The target is a bacterial protein-tyrosine-phosphatase.

Target sequence: MSEKQIKVLMVCAGNICRSPMAEGIFRKMVEEANLSDRITVDSAGTGAWHVGEPAHRGTLDVLERNGINYEGRSRQITRDDLDDFDYVLAMDRENLSYILRAARGASAEIRLFLSYANEAERVKQTEVPDPYYDNTFDRVYNLVYQGSAALLEHIRQAHDL

Starting minibinder: HLSEKERVERKIDEVVEMIDELLFLIKKAKKAGDEEMTEMVREENDKYIRLWEKYMEQLRALQ

Predicted starting complex, target first:
């Protein structure tokens, strides 16, 4: 019998910078922990204006420098995602507010992505800044790495992995 | 008479509205350059997000 998989959705505005970065980093951590048969990850955006586009070059570059190949394409979050995923994690408060408007009756745990790292005292921030206009991809990578590590620790404890 | 489920659902709706209002105030304070007010409203926004999480757990337990 197959084990129930734990499904994680990373959400930002355009799904080209922050959420693909979080997806890539978290997927690599899951693979290194030998948990790929138990945990899966995807990403989506609250807006539709980049749908079908690859991740931003800045995101791809920082991931590649860290040994991560990312091949995803932007998509918009749907209401079905809120029931299909176990975790729906917003990069900032604007992304979170968008999701919460549709979330009544949803089964997913819906939180700020950095809340796990913040509660674990790994970071002071609760939001991932948007690197789209100021090219701060390396700084964002470091925050997302800490968020991904704390998230994996949380999931392992909550699900006995 | 409202069921327990319906009472929790109403609380969730009220909290979501407050979260949206506080987000607007965060943006306004940031635009004004008022760092102290920005942080105060962020802390209040965080309280309502945690309250939203609490009510969602209650709702799931009733389903």
């Amino acid at each position: 019998m197959s084990e129930k998989q734990i499904k994680v959705l990373m959400v930002c505005a355009g799904n080209i910078c922050r959420s693909p970065m979080a997806e890539g980093i978290f997927r690599k951590m899951v693979e290194e922990a030998n948990l790929s048969d138990r945990i899966t990850v995807d990403s989506a955006g609250t807006g539709a204006w980049h749908v079908g586009e690859p991740a931003h070059r800045g995101t791809l570059d920082v991931l590649e420098r860290n040994g991560i190949n990312y091949e995803g394409r932007s998509r918009q979050i749907t209401r079905d995602d809120l029931d299909d995923f176990d975790y729906v994690l917003a990069m900032d408060r604007e992304n979170l507010s968008y999701i919460l408007r549709a979330a009544r009756g949803a089964s997913a745990e819906i939180r700020l992505f950095l809340s796990y790292a913040n509660e674990a005292e790994r970071v002071k921030q609760t939001e991932v800044p948007d690197p789209y206009y100021d090219n701060t991809f390396d700084r964002v990578y470091n925050l997302v790495y800490q968020g991904s590590a704390a998230l994996l620790e949380h999931i392992r404890q909550a699900h006995d992995l | 008479h409202l069921s327990e489920k319906e009472r929790v659902e109403r609380k969730i709706d009220e909290v979501v509205e407050m979260i949206d209002e506080l987000l607007f105030l965060i943006k306004k304070a940031k635009k004004a350059g008022d760092e102290e007010m920005t942080e105060m409203v962020r802390e209040e926004n965080d309280k309502y997000i945690r309250l939203w999480e609490k009510y969602m757990e209650q709702l799931r337990a009733l389903q």

All structures and changes in binding described here are computed predictions, not measurements.

Trial 1 is I26F, in the binder's first helix, and predicted binding is reduced. Ile26 only grazes target Arg93. A larger ring might seem a way to close that gap, but the model cannot place the variant on the target with confidence, so the cause of the loss is unknown.

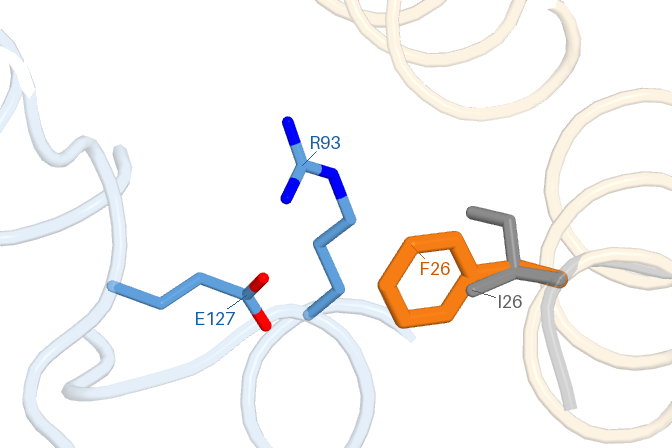
I26F near target Arg93 and Glu127, with the variant laid onto the earlier pose; in all close-ups the old side chain is gray, the new one orange and the target's residues blue. These views use one predicted model apiece and draw its polar contacts as dashes; a bond that most other predictions lack is treated as absent in the text.

Trial 2 makes L23K, also in the first helix, and predicted affinity is far lower. Leu23 rests against target Arg93 and Glu94, whose side chains offer nonpolar carbon behind their charged tips. Lysine could in principle pair with the glutamate, but it also brings positive charge near the arginine. No reliable pose emerges to show which effect matters.

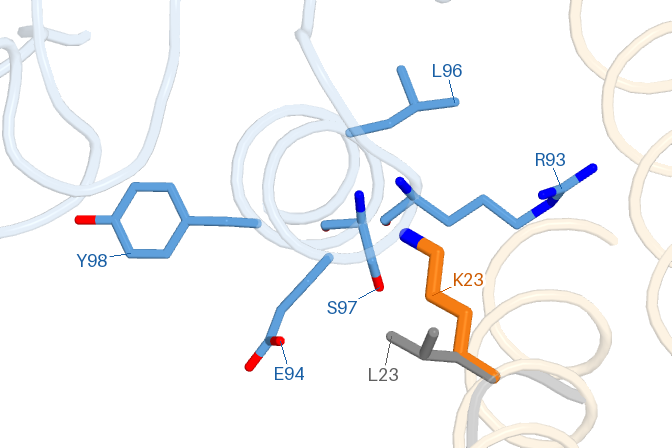
L23K, laid onto the earlier pose, with target Arg93, Glu94, Leu96, Ser97 and Tyr98.

In trial 3, R42D in the second helix is predicted to be harmful. Binder Arg42 lies against target Arg93, putting like charges close together, so an acid looks like a natural remedy. Aspartate is much shorter, however, and may give up useful packing. The variant's placement is too uncertain to confirm this.

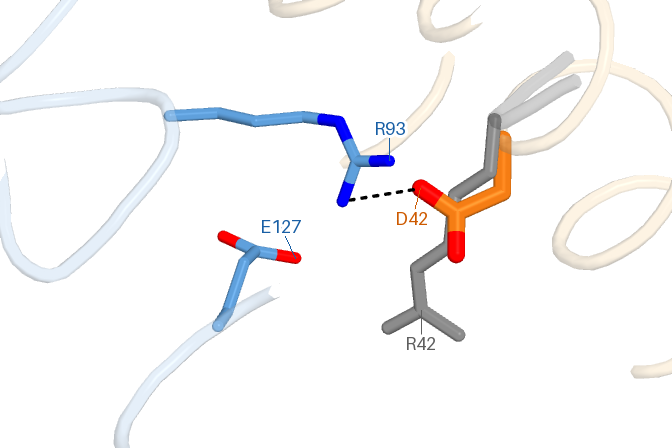
R42D with target Arg93 and Glu127.

With L23Y, trial 4, the binder is less likely to bind, by the model, and its pose is uncertain. Tyrosine puts a broad ring where leucine meets target Arg93 and Glu94. Taken with the lysine result, this suggests that the spot suits a compact, nonpolar side chain.

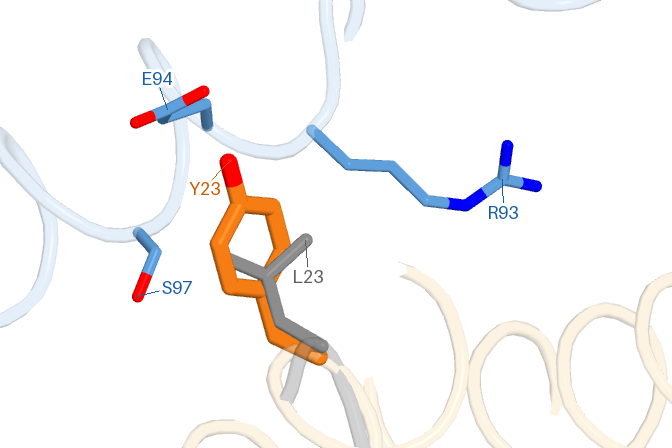
L23Y, laid onto the earlier pose, beside target Arg93, Glu94 and Ser97.

Trial 5 tries R42F, and predicted affinity is lower. Phenylalanine removes the like charge beside target Arg93 while keeping some bulk, yet the model finds no dependable arrangement. Neither reversing nor removing the charge helps, so arginine's reach and packing may outweigh the repulsion.

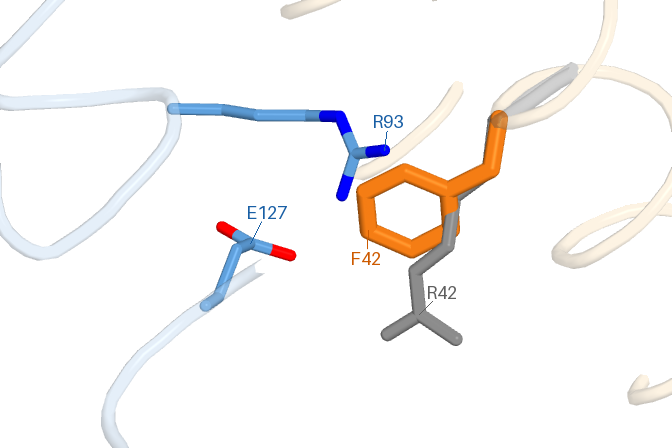
R42F, laid onto the earlier pose, with target Arg93 and Glu127.

Trial 6 brings N45F to the second helix, and predicted binding is greatly improved. Asn45 hydrogen-bonds to target Arg93, whereas Phe45 packs against it. An aromatic face is a good partner for arginine, and that contact is plausibly worth more than a hydrogen bond for which water competes. Elsewhere, binder Lys27 gains packing on target Glu94, while binder Val16 loses touch with target Leu100. The N45F variant becomes the working design.

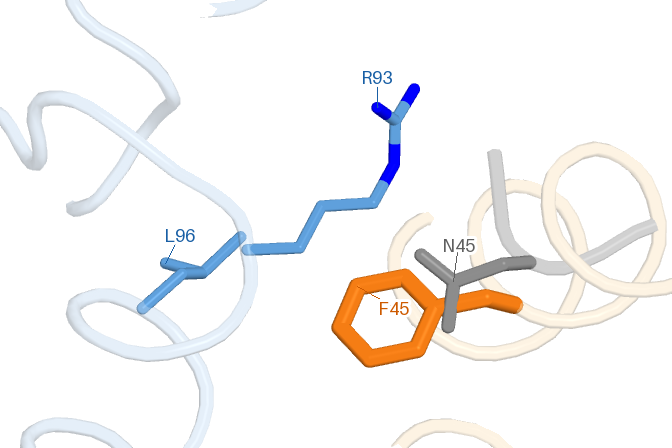
N45F with target Arg93 and Leu96.

W52F, in trial 7, is predicted to be harmful. Trp52 extends from the second helix across target Leu100, Ala103 and Ile110, while phenylalanine reaches only Leu100. The larger ring system seems necessary to cover this hydrophobic patch, and tryptophan stays.

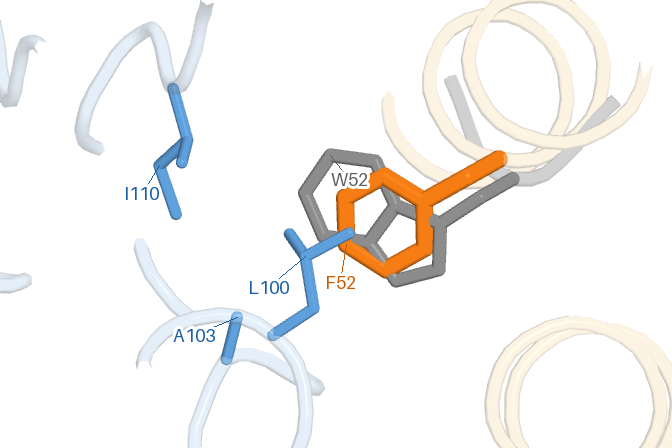
W52F with target Leu100, Ala103 and Ile110.

Trial 8, D20L, leaves the binder much less likely to bind, by the model. From the first helix, Asp20 makes a hydrogen bond to target Ser97 and a salt bridge with target Arg101. Leucine merely rests on Arg101, and new packing between binder Ile19 and target Leu100 does not compensate. Unlike the swap at position 45, this one costs a charge pair and probably leaves polar target groups poorly satisfied.

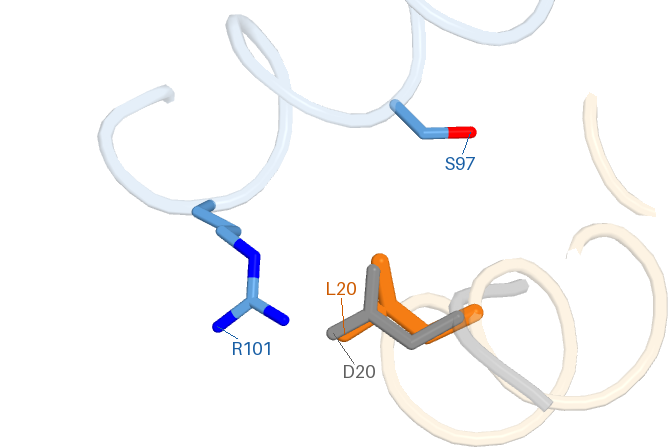
D20L with target Ser97 and Arg101.

Trial 9 places R60Y near the end of the second helix, and predicted binding is reduced. Arg60 hydrogen-bonds to the backbone of Ala106 in a target loop. Tyrosine finds no lasting contact, although binder Asp20 gains packing on target Arg101. A long, flexible hydrogen-bond donor appears better suited to reaching that backbone.

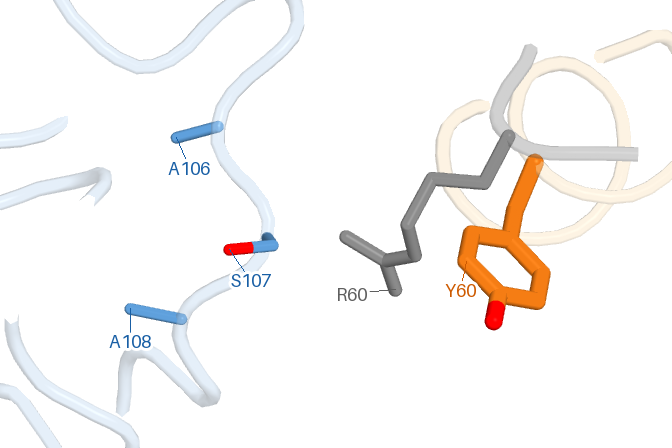
R60Y with target Ala106, Ser107 and Ala108.

For L59Y, trial 10, predicted binding is essentially unchanged. Leu59 brushes target Arg104 and Gly105 in the same loop, and tyrosine settles against Gly105. This edge of the interface evidently has room for a ring but offers little reward for it. The working design keeps leucine.

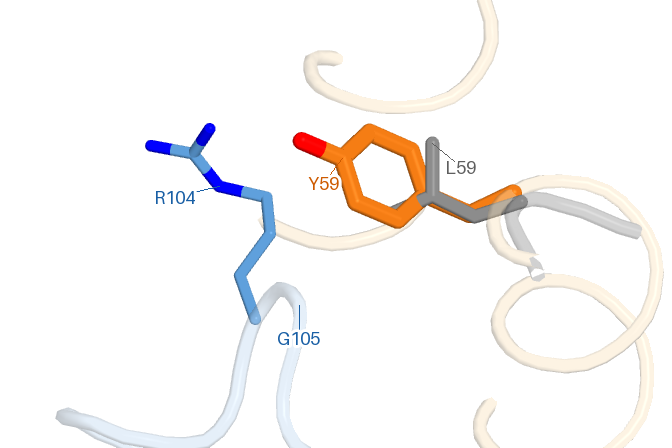
L59Y with target Arg104 and Gly105.

Trial 11 is I12F, in the first helix, and predicted affinity is lower. Both isoleucine and phenylalanine pack against target Arg104, so the contacts do not explain the loss. A ring beside an arginine is no guarantee of a gain.

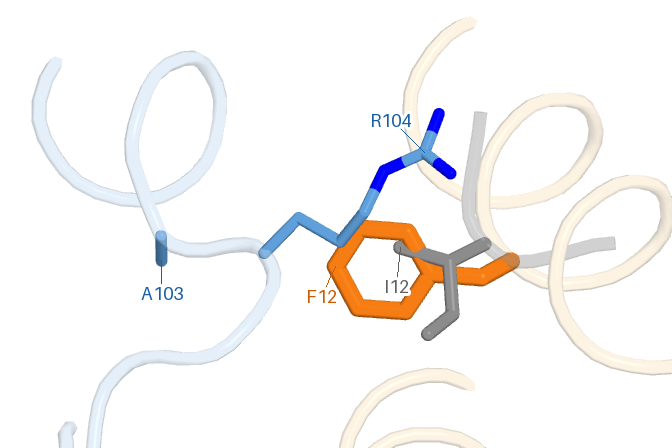
I12F with target Ala103 and Arg104.

Trial 12 returns to L23K, now with Phe45 present, and predicted binding is reduced. This time the contacts can be read. Where leucine covers target Arg93 and Glu94, lysine lies along Glu94 and Ser97, forms no salt bridge, and approaches the positive charge of target Arg101. Lost packing and repulsion may both contribute, consistent with a preference for leucine's shape and neutrality.

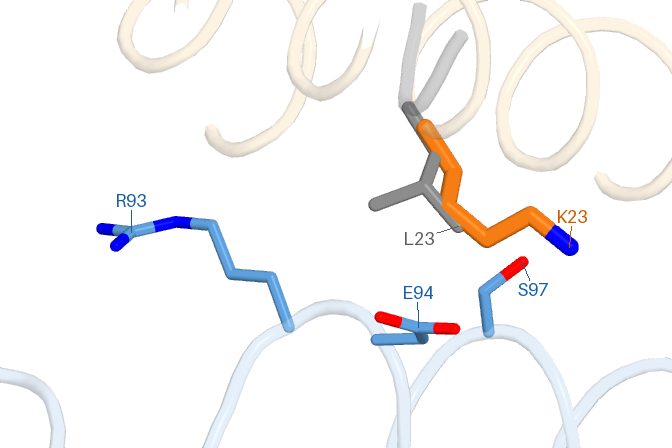
L23K with target Arg93, Glu94 and Ser97.

In trial 13, M56Q in the second helix makes the binder more likely to bind, by the model. Met56 lies against the target loop at Arg104, Gly105 and Ala106. Glutamine still packs on Arg104 and adds hydrogen bonds to the backbone of target Ala103 and Gly105. Loops often leave backbone groups exposed, and an amide of about methionine's length can satisfy them, which probably explains the gain. M56Q joins N45F in the working design.

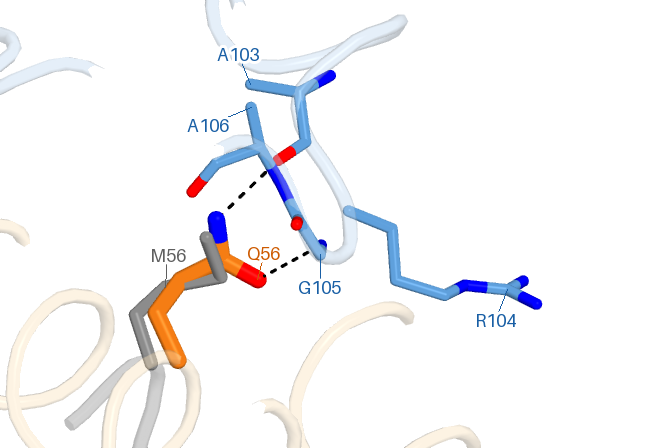
M56Q with target Ala103, Arg104, Gly105 and Ala106.

L59V, trial 14, is predicted to be harmful. Valine gives up leucine's light touch on target Arg104 and Gly105, though binder Arg60 gains a hydrogen bond to the backbone of target Ala108. Since tyrosine is tolerated, the position may need enough length to reach the loop. Valine's branching next to the backbone also makes it a poorer helix former.

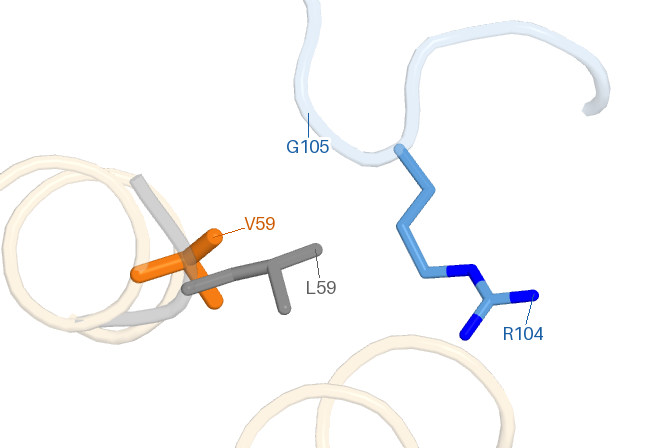
L59V with target Arg104 and Gly105.

Trial 15 puts V16W into the first helix, and the edit is predicted to be harmless, with no clear gain. Valine touches target Arg101, while tryptophan spreads over Ser97, Leu100 and Arg101, and the binder shifts. Binder Arg42, Phe45 and Ile49 gain packing on target Glu127, Ser97 and Leu100, respectively. Meanwhile target Arg104 loses its packing with binder Glu9 and Ile12 and its salt bridge with binder Asp13. The gains and losses seem to cancel, and valine is retained.

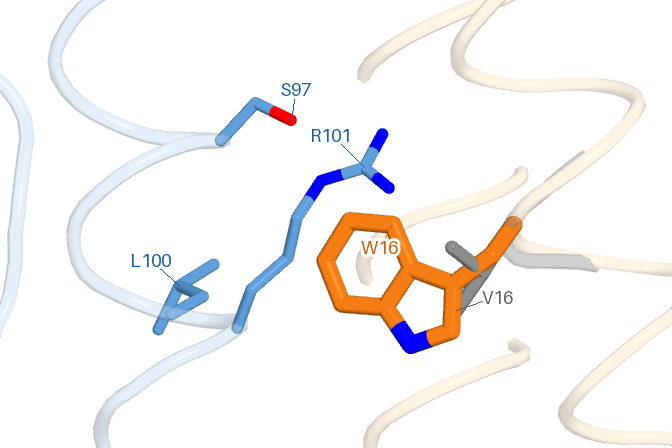
V16W with target Ser97, Leu100 and Arg101, the old binder laid onto the new pose.

With I49Y in the second helix, trial 16, predicted affinity is higher. Ile49 packs on target Leu96. Tyrosine keeps that contact, extends to target Arg111 and hydrogen-bonds to the backbone of Ile110 in a target strand, so both ring and hydroxyl appear useful. Binder Val16 regains target Leu100, Phe45 reaches target Leu96, and Gln56 bonds to the backbone of target Ala106, although Trp52 loses target Ala103. I49Y is carried forward with N45F and M56Q.

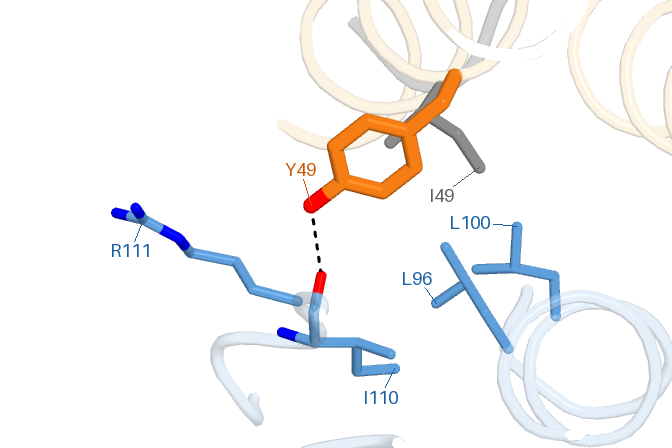
I49Y with target Leu96, Leu100, Ile110 and Arg111.

Trial 17 makes I12G, and predicted binding is reduced. Glycine has no side chain to lay against target Arg104, and it tends to loosen helices. Binder Trp52 recovers target Ala103, but Ile19 leaves target Ser97, and Gln56 loses its bonds to the backbone of target Ala103 and Ala106. Ile12 may therefore help seat the loop against the binder.

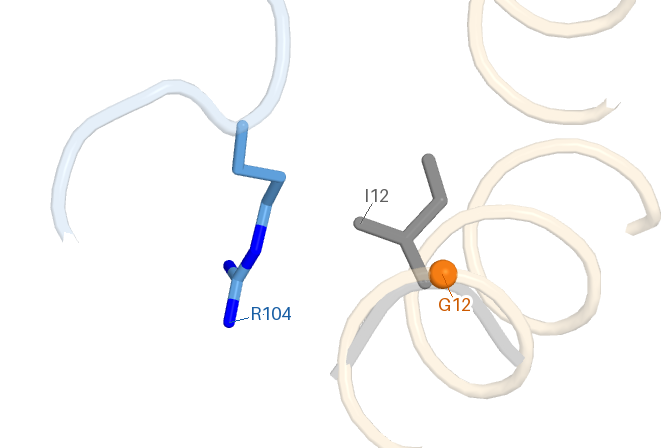
I12G with target Arg104.

E53D, in trial 18, leaves predicted affinity about the same. Glu53, in the second helix, only skims target Arg111, and the shorter aspartate has no persistent contact. So marginal an interaction probably contributes little. The edit is not kept.

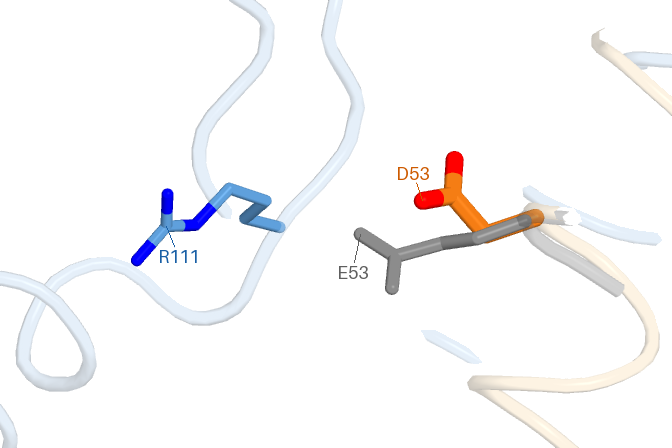
E53D with target Arg111.

Trial 19 tries I12D, and the binder is less likely to bind, by the model. Aspartate replaces packing on target Arg104 with a salt bridge, binder Glu9 adds a backbone hydrogen bond to that arginine, and Trp52 regains target Ala103. However, binder Val16 loses target Leu100, and Gln56 again loses its bonds to target Ala103 and Ala106. With phenylalanine, glycine and aspartate all falling short, isoleucine's particular nonpolar shape seems to matter more than an added charge pair.

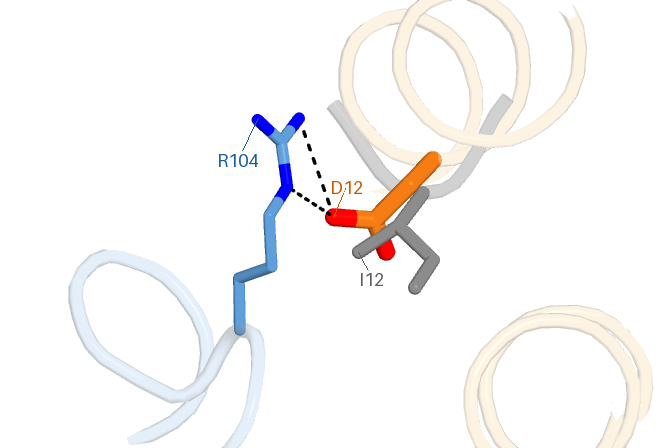
I12D with target Arg104.

The best design overall is N45F+I49Y+M56Q. Its predicted binding is greatly improved over the starting design, and its interface is modelled with confidence.

Final sequence: HLSEKERVERKIDEVVEMIDELLFLIKKAKKAGDEEMTEMVREEFDKYYRLWEKYQEQLRALQ

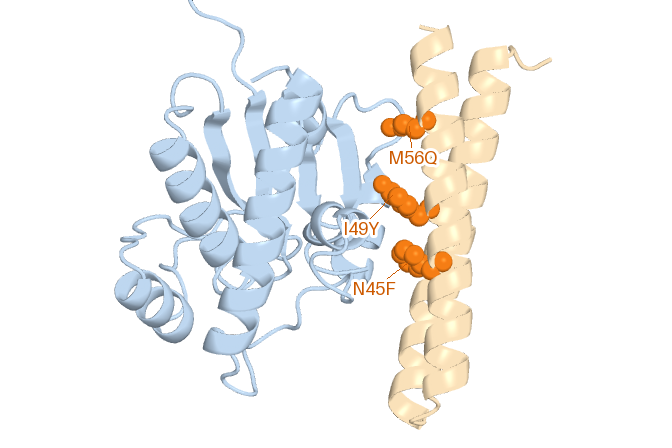
The whole final complex, with the target pale blue, the binder pale orange and side chains that differ from the start as orange spheres.

Against this target, the predictions favor aromatic side chains along the binder's second helix, each matched to its site. Phe45 covers target Arg93 and Leu96, Tyr49 reaches target Arg111 and the backbone of Ile110, and Trp52 spans target Leu100 and Ile110. The target loop from Ala103 to Ala106 suits a hydrogen-bonding side chain, supplied by Gln56. Nearby, the predictions prefer arginine to tyrosine at binder position 60, and a residue longer than valine at 59.

On the first helix, they favor the aliphatic Ile12 and Leu23, with Asp20 paired to target Ser97 and Arg101. Binder Asp13, Lys27 and Asp46 form modelled salt bridges with target Arg104, Glu94 and Arg93, respectively, though no trial tests them. Binder Arg42 is worth keeping despite its like-charged neighbor, and in the final model it also pairs with target Glu127.

The predictions argue against making position 20 hydrophobic, shrinking Trp52, adding charge at 12 or 23, and placing rings at 12, 23, 26 or 42. Extra bulk at 16 or 59, or a shorter acid at 53, brings no predicted benefit.